The target was an RCK C-terminal domain-containing protein from Pedobacter, possibly a single domain of it.

Target sequence: MEKQLAKYGVPAEGIVTKLYIQRNRNSQTPYAIFTYKLNNKIWMQEVINTNSSLQVGDTLMLLCAKTDPEIFKIE

Starting nanobody, numbered sequentially along the chain: QVQLQESGGGLVQAGGSLRLSCAASGSISSIDLTGWYRQAPGKEREFVAAIIRVGNTIYADSVKGRFTISRDNAKNTVYLQMNSLKPEDTAVYYCAVLPQSEPLDLYWGQGTQVTVSS

Computed backbone of the complex, before any changes:
């Protein structure tokens, strides 16, 4: 993962598309789904929304592997 | 259940315009993302444009500046205005939606044919 990002990483803008909370008996885990374009396709990824800090419409700067755009990190 | 109805396809000469519509009906109260995809014979389905619930838009490079995606919340309908059409835009165009009830799974329409003659 990090080797592909170091060699093939390109910037992409992710847009938070939806939020949801997964509820378990004793816990709630907030998630965010964001959408980005790379290689003339759109990609959607899910991340834990730590402290519920992300809101729909927020933009995220991503580094994505051009050779495999599902490999990413949030910068 | 969500049901999608695309309309607005047809035959048009190069340089012309068409407006596609995607109306969602059934038991859906909100859609987090609506997208348009297209598939020409013998090719893979490719992304065209998307709009998210709060209004952000995303376009494929091949259509940017020629196509505009928009939404009418009162009609629960998303539009794709296609201008300056080229023969390479010929394809079946599919509407896809990400309903609020699904984290990542898109629901697909049946498609509408767009044919651009030279």
């Amino acid at each position: 993962m990090e080797k592909q990002l170091a060699k093939y990483g390109v910037p992409a803008e992710g847009i938070v598309t939806k939020l949801y909370i997964q509820r378990n008996r004793n816990s709630q885990t907030p998630y965010a789904i964001f959408t980005y374009k790379l290689n003339n396709k759109i990609w959607m990824q899910e991340v834990i929304n730590t402290n519920s800090s992300l809101q729909v419409g927020d933009t995220l700067m991503l580094l994505c592997a051009k050779t495999d755009p599902e490999i990413f990190k949030i910068e | 259940q969500v049901q999608l109805q695309e309309s607005g396809g047809g035959l048009v000469q190069a340089g012309g315009s068409l407006r596609l519509s995607c109306a969602a009906s059934g038991s859906i109260s909100s859609i987090d993302l609506t997208g348009w995809y297209r598939q020409a014979p013998g090719k893979e389905r490719e992304f065209v444009a998307a709009i998210i619930r709060v209004g952000n838009t995303i376009y494929a490079d091949s259509v940017k500046g020629r196509f505009t995606i928009s939404r009418d919340n009162a009609k629960n309908t998303v539009y794709l205005q296609m201008n300056s059409l080229k023969p390479e835009d010929t394809a079946v165009y599919y509407c896809a939606v990400l309903p609020q009830s699904e984290p990542l799974d898109l629901y697909w329409g049946q498609g509408t044919q767009v044919t651009v003659s030279s």

Every structure and outcome here was computed, and none was confirmed by experiment.

On the matter of V54G, predicted binding was unaffected. V54, in the binder's CDR2, had rested against the target's loop residue V56, which glycine only grazed. That small hydrophobic contact seemed dispensable, but with nothing gained, the starting sequence remained the working design.

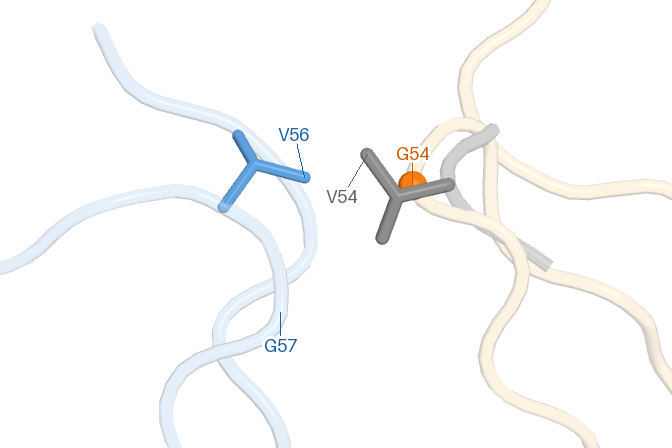
V54G beside target V56 and G57, with the old side chain in gray, the new one in orange and target residues in blue. Each close-up shows one of several predicted models, with close polar atoms joined by dashes; a bond that most other predictions lack is treated as absent in the text.

Upon I28L, the complex was predicted to form as readily as before. Neither isoleucine nor leucine at this CDR1 position made steady contact with the target, which probably explained the indifference. I28 stayed.

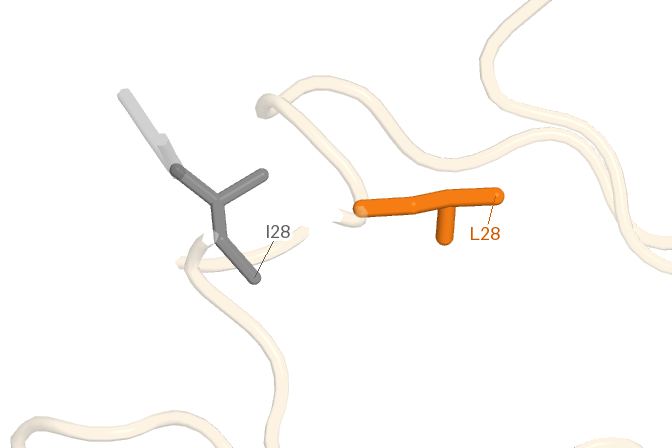
I28L, with the old binder laid onto the new pose and no target residue close enough to draw.

Looking at I58E, the predicted verdict was strongly unfavorable. I58, in CDR2, had packed against target I15, T35 and K37, while the mutant had no reliable pose. A nearby lysine might seem to invite glutamate, but this patch probably needed a nonpolar partner, and partly burying a charge is costly.

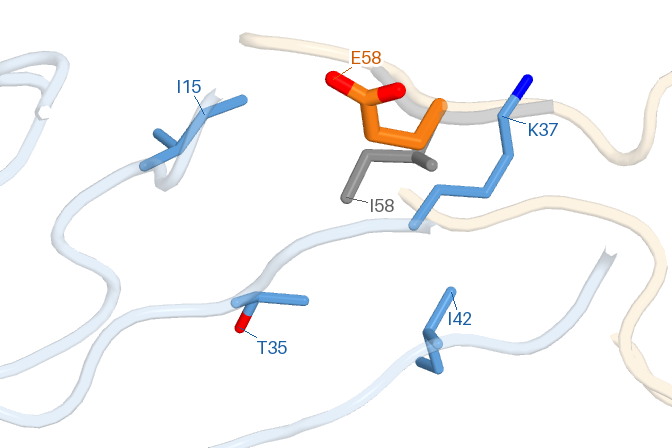
I58E laid onto the earlier design's pose, with target I15, T35, K37 and I42.

When L98I was introduced, predicted binding was impaired. L98, in CDR3, had lain against target K18 and M44. Isoleucine kept only M44, although binder P103 gained a backbone hydrogen bond to K18. Since the isomers are equally large and similarly hydrophobic, the position of the branch seemed to matter.

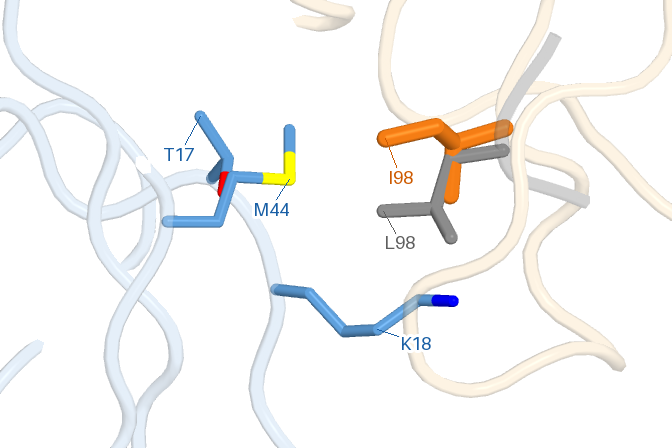
L98I with target T17, K18 and M44.

My read on L98Y was a probable loss in predicted affinity. Tyrosine also touched target M44 but not K18. Binder L33 left target T17, and binder E102 lost its backbone hydrogen bond to K18, suggesting that the ring disturbed its neighbors.

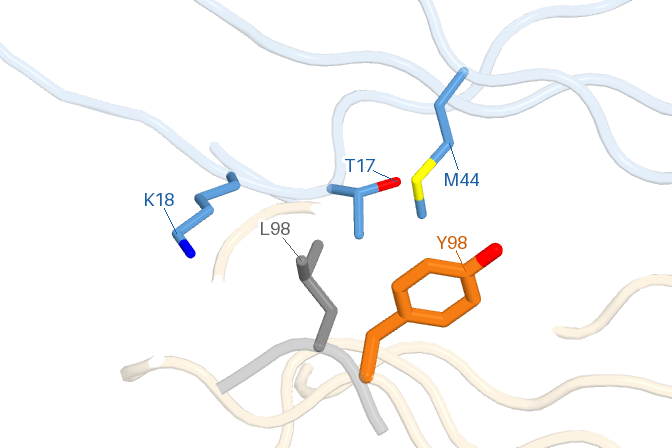
L98Y with target T17, K18 and M44.

As for L98F, predicted binding suffered badly. Leucine's packing on target K18 and M44 gave way to a complex that could not be modelled with confidence. Aromatic rings appeared to fit poorly here, though the contacts did not explain why phenylalanine fared worse than tyrosine.

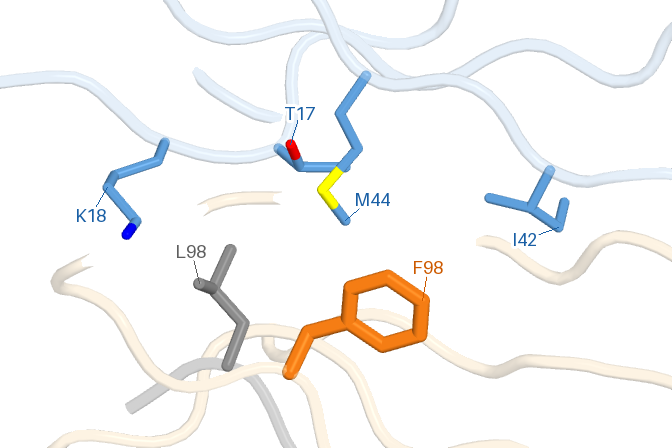
L98F with target T17, K18, I42 and M44.

Upon L104M, the complex was predicted to form more readily. L104, in CDR3, had packed against target I33 and M44. Methionine kept both and also reached Q45 and E46, so its longer, flexible side chain probably covered more of that strand while staying nonpolar. This mutant became the working design.

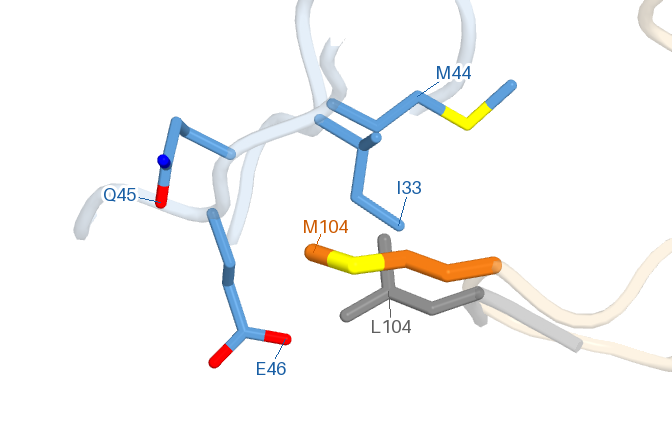
L104M with target I33, M44, Q45 and E46.

Looking at L98V, the computed verdict was unfavorable. Valine held target M44 but not K18. Binder L33 lost target T17 and M44, binder I52 lost target I15, and binder K64 came near the like charge of target K37. The shorter, branched side chain may have let the interface shift.

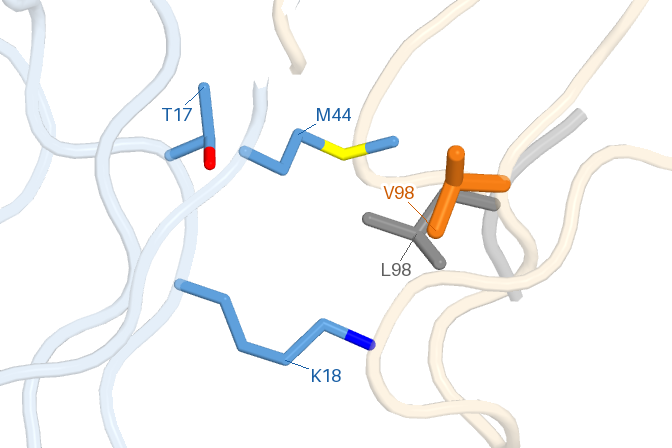
L98V with target T17, K18 and M44.

With L98Q introduced, predicted binding was severely impaired. No trustworthy pose remained to compare with leucine's contacts at target K18 and M44. Glutamine is close to leucine in size, but its polar amide was probably a poor partner for methionine and the hydrocarbon stem of lysine.

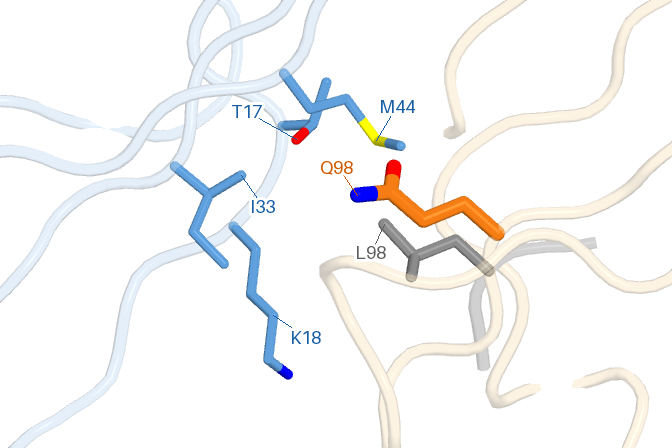
L98Q with target T17, K18, I33 and M44.

My read on L98A was a large loss in predicted affinity. Alanine made no lasting contact with the target. Binder L33 lost target T17 and M44, binder M104 lost target E46, and binder K64 again approached target K37. Taken together, the mutations at 98 suggested that leucine's size, shape and hydrophobicity all helped seat the surrounding residues. L98 stayed.

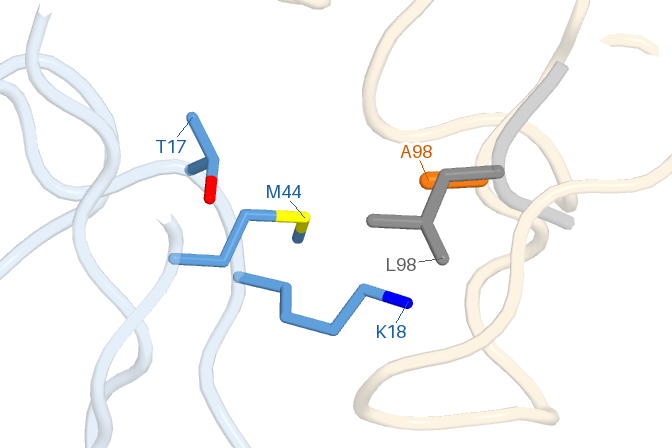
L98A with target T17, K18 and M44.

On the matter of R53Y, predicted binding was essentially unchanged. R53, in CDR2, had only brushed target V56, and tyrosine found no steady partner. Trading a charge for a ring seemed to matter little at this edge, and the mutation was not kept.

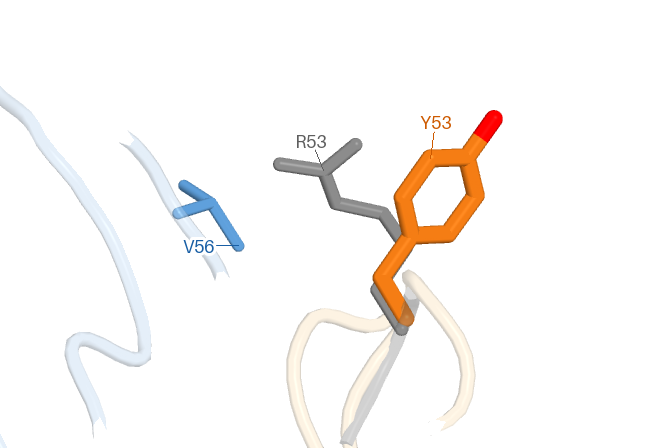
R53Y with target V56.

Upon I58P, the complex was predicted to form far less readily. In the working design, I58 lay against target I15, T35, K37 and I42, whereas the mutant could not be placed reliably. Proline, like glutamate, removed the branched hydrophobic side chain. It may also have distorted the backbone beside binder Y59, which had a backbone hydrogen bond with target K37.

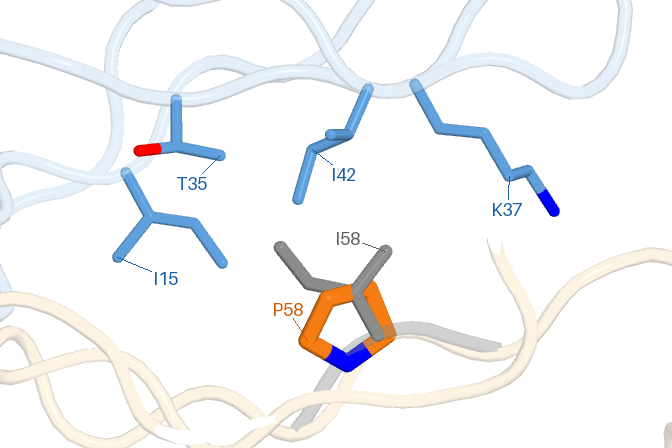
I58P laid onto the earlier design's pose, with target I15, T35, K37 and I42.

Looking at I52V, the predicted verdict was neutral. I52, in CDR2, had packed against target I15 and T17, while the smaller valine only skimmed these, V16 and V56. Binder L33 and L98 lost target M44, but binder N56 gained a hydrogen bond to the backbone of target G57, which may have compensated. I52 stayed.

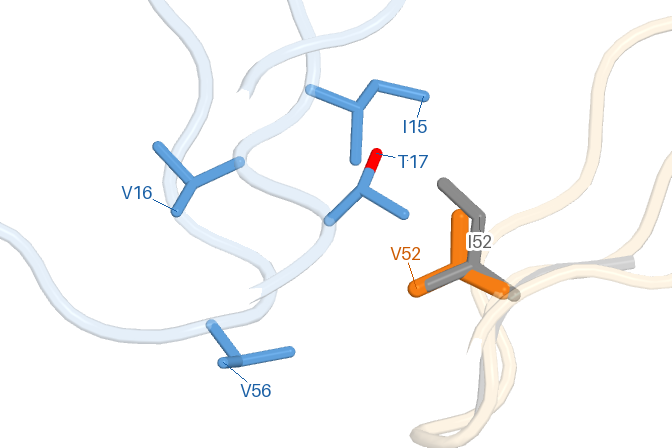
I52V with target I15, V16, T17 and V56.

When P99D was introduced, predicted binding weakened. The backbone of P99, in CDR3, had hydrogen-bonded to target K18. Aspartate made no stable contact, despite a charge that could have suited lysine. Binder Q100 and E102 also lost their backbone bonds to K18, and binder M104 left target I33. Proline's rigidity had probably held the loop in shape around that lysine.

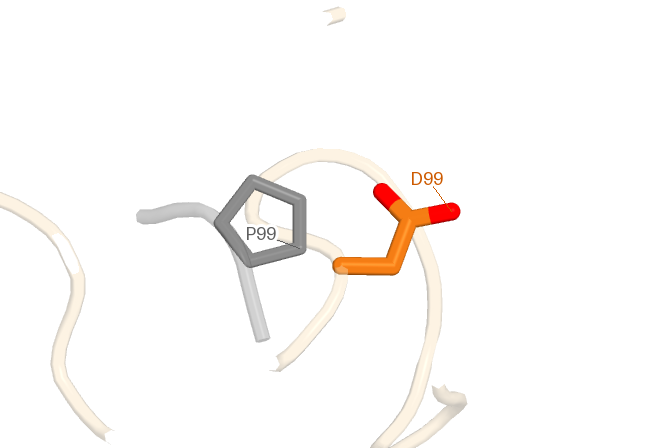
P99D, with the old binder laid onto the new pose and no target residue close enough to draw.

My read on I52L was probably no real difference in predicted affinity. Leucine kept target I15 but not T17. Binder L33 lost target T17 and M44, and binder I58 lost target I15. In exchange, binder V54 met target G57, binder P103 met target Y20, and binder D61 gained a backbone hydrogen bond with target N40. Position 52 seemed to tolerate similar aliphatic residues through small rearrangements, and the working design stood.

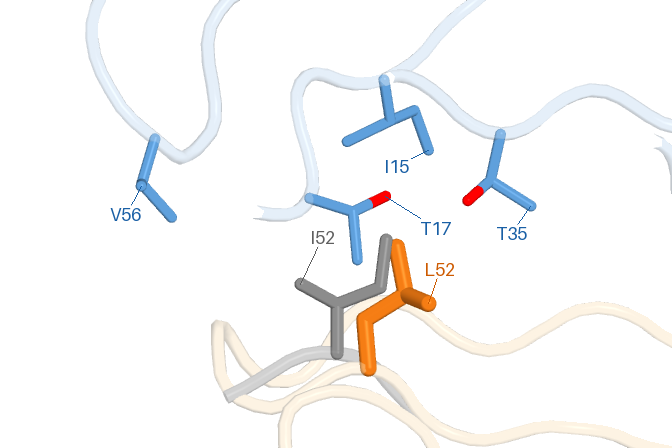
I52L with target I15, T17, T35 and V56.

As for D32R, predicted binding suffered heavily. D32, in CDR1, had packed against target K18 and formed a salt bridge with it, while the mutant yielded no dependable pose. Arginine removed that pairing and probably brought repulsion and extra bulk to the lysine that also held CDR3.

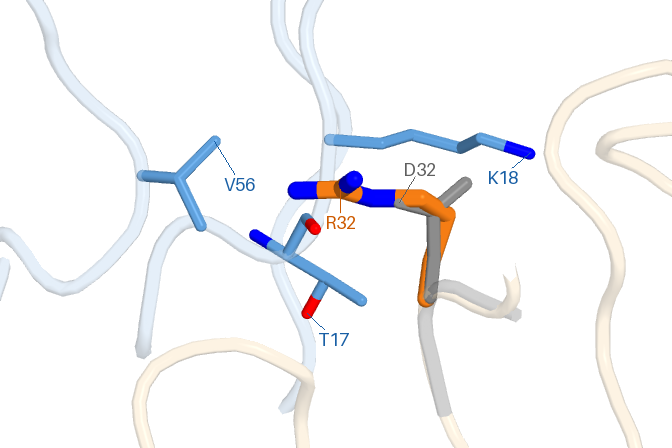
D32R laid onto the earlier design's pose, with target T17, K18 and V56.

Upon L106V, the complex was predicted to form less readily. L106, in CDR3, had lightly touched target M44. Valine lost that contact, as did binder L33. The contacts explained this only partly, since L33 had also left M44 in the neutral mutants at 52. Leucine may have supported the loop's own packing.

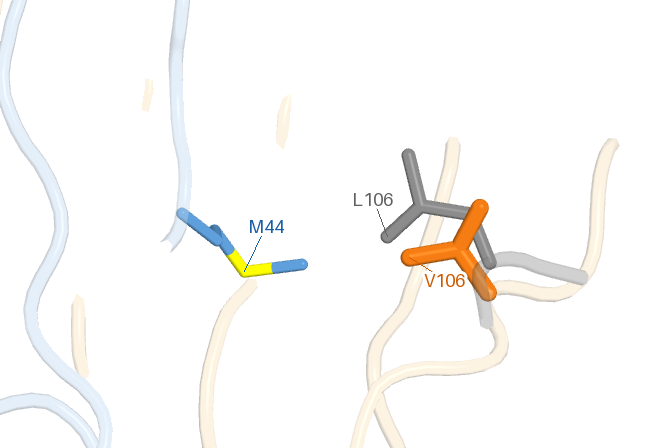
L106V with target M44.

Looking at P103K, the predicted verdict was favorable. P103, in CDR3, had only grazed target K18 and I33. Lysine packed against target Y20 and I33, hydrogen-bonded to Y20 and formed a salt bridge with target E46. Its hydrocarbon stem and charged tip seemed well matched to a nonpolar patch bordered by an acid. The mutation was kept.

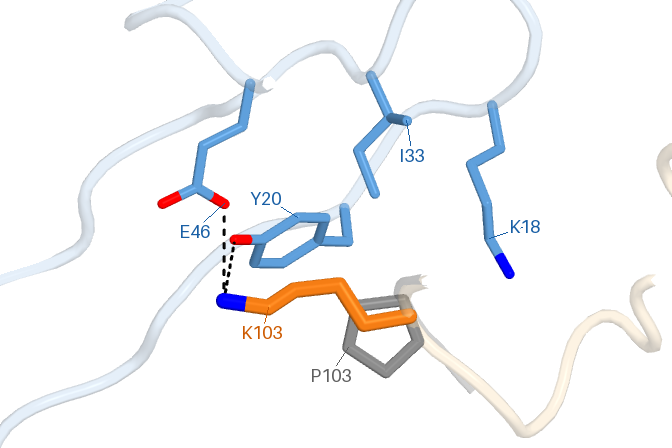
P103K with target K18, Y20, I33 and E46.

The best design overall carried P103K/L104M. Its predicted binding was far better than that of the starting nanobody, and its interface was modelled with moderate confidence.

Final sequence: QVQLQESGGGLVQAGGSLRLSCAASGSISSIDLTGWYRQAPGKEREFVAAIIRVGNTIYADSVKGRFTISRDNAKNTVYLQMNSLKPEDTAVYYCAVLPQSEKMDLYWGQGTQVTVSS

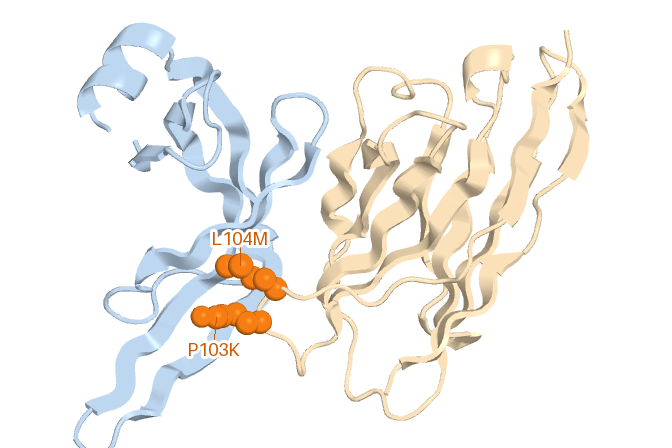
The final complex, with the target in pale blue, the binder in pale orange and the mutated side chains as orange spheres.

The predictions favored a binder that surrounded target K18, with an acidic side chain at binder position 32 and backbone hydrogen bonds from P99, Q100 and E102 in a loop apparently shaped by that proline. They also favored hydrophobic cover on the target's strands: isoleucine at binder 58 over target I15, T35, K37 and I42, and leucine at binder 98 against target M44, with leucine preferred to valine at 106. The gains came from long side chains reaching toward target E46, a nonpolar methionine at 104 and a positive lysine at 103.

Binder positions 28, 52, 53 and 54 tolerated the mutations tried. Binder F47 against target I42, and Y59 and D61 at target K37, contributed contacts but were never mutated. The predictions argued against a positive charge at 32, an acid or proline at 58, aspartate in place of P99, and smaller, beta-branched, aromatic or polar replacements for L98.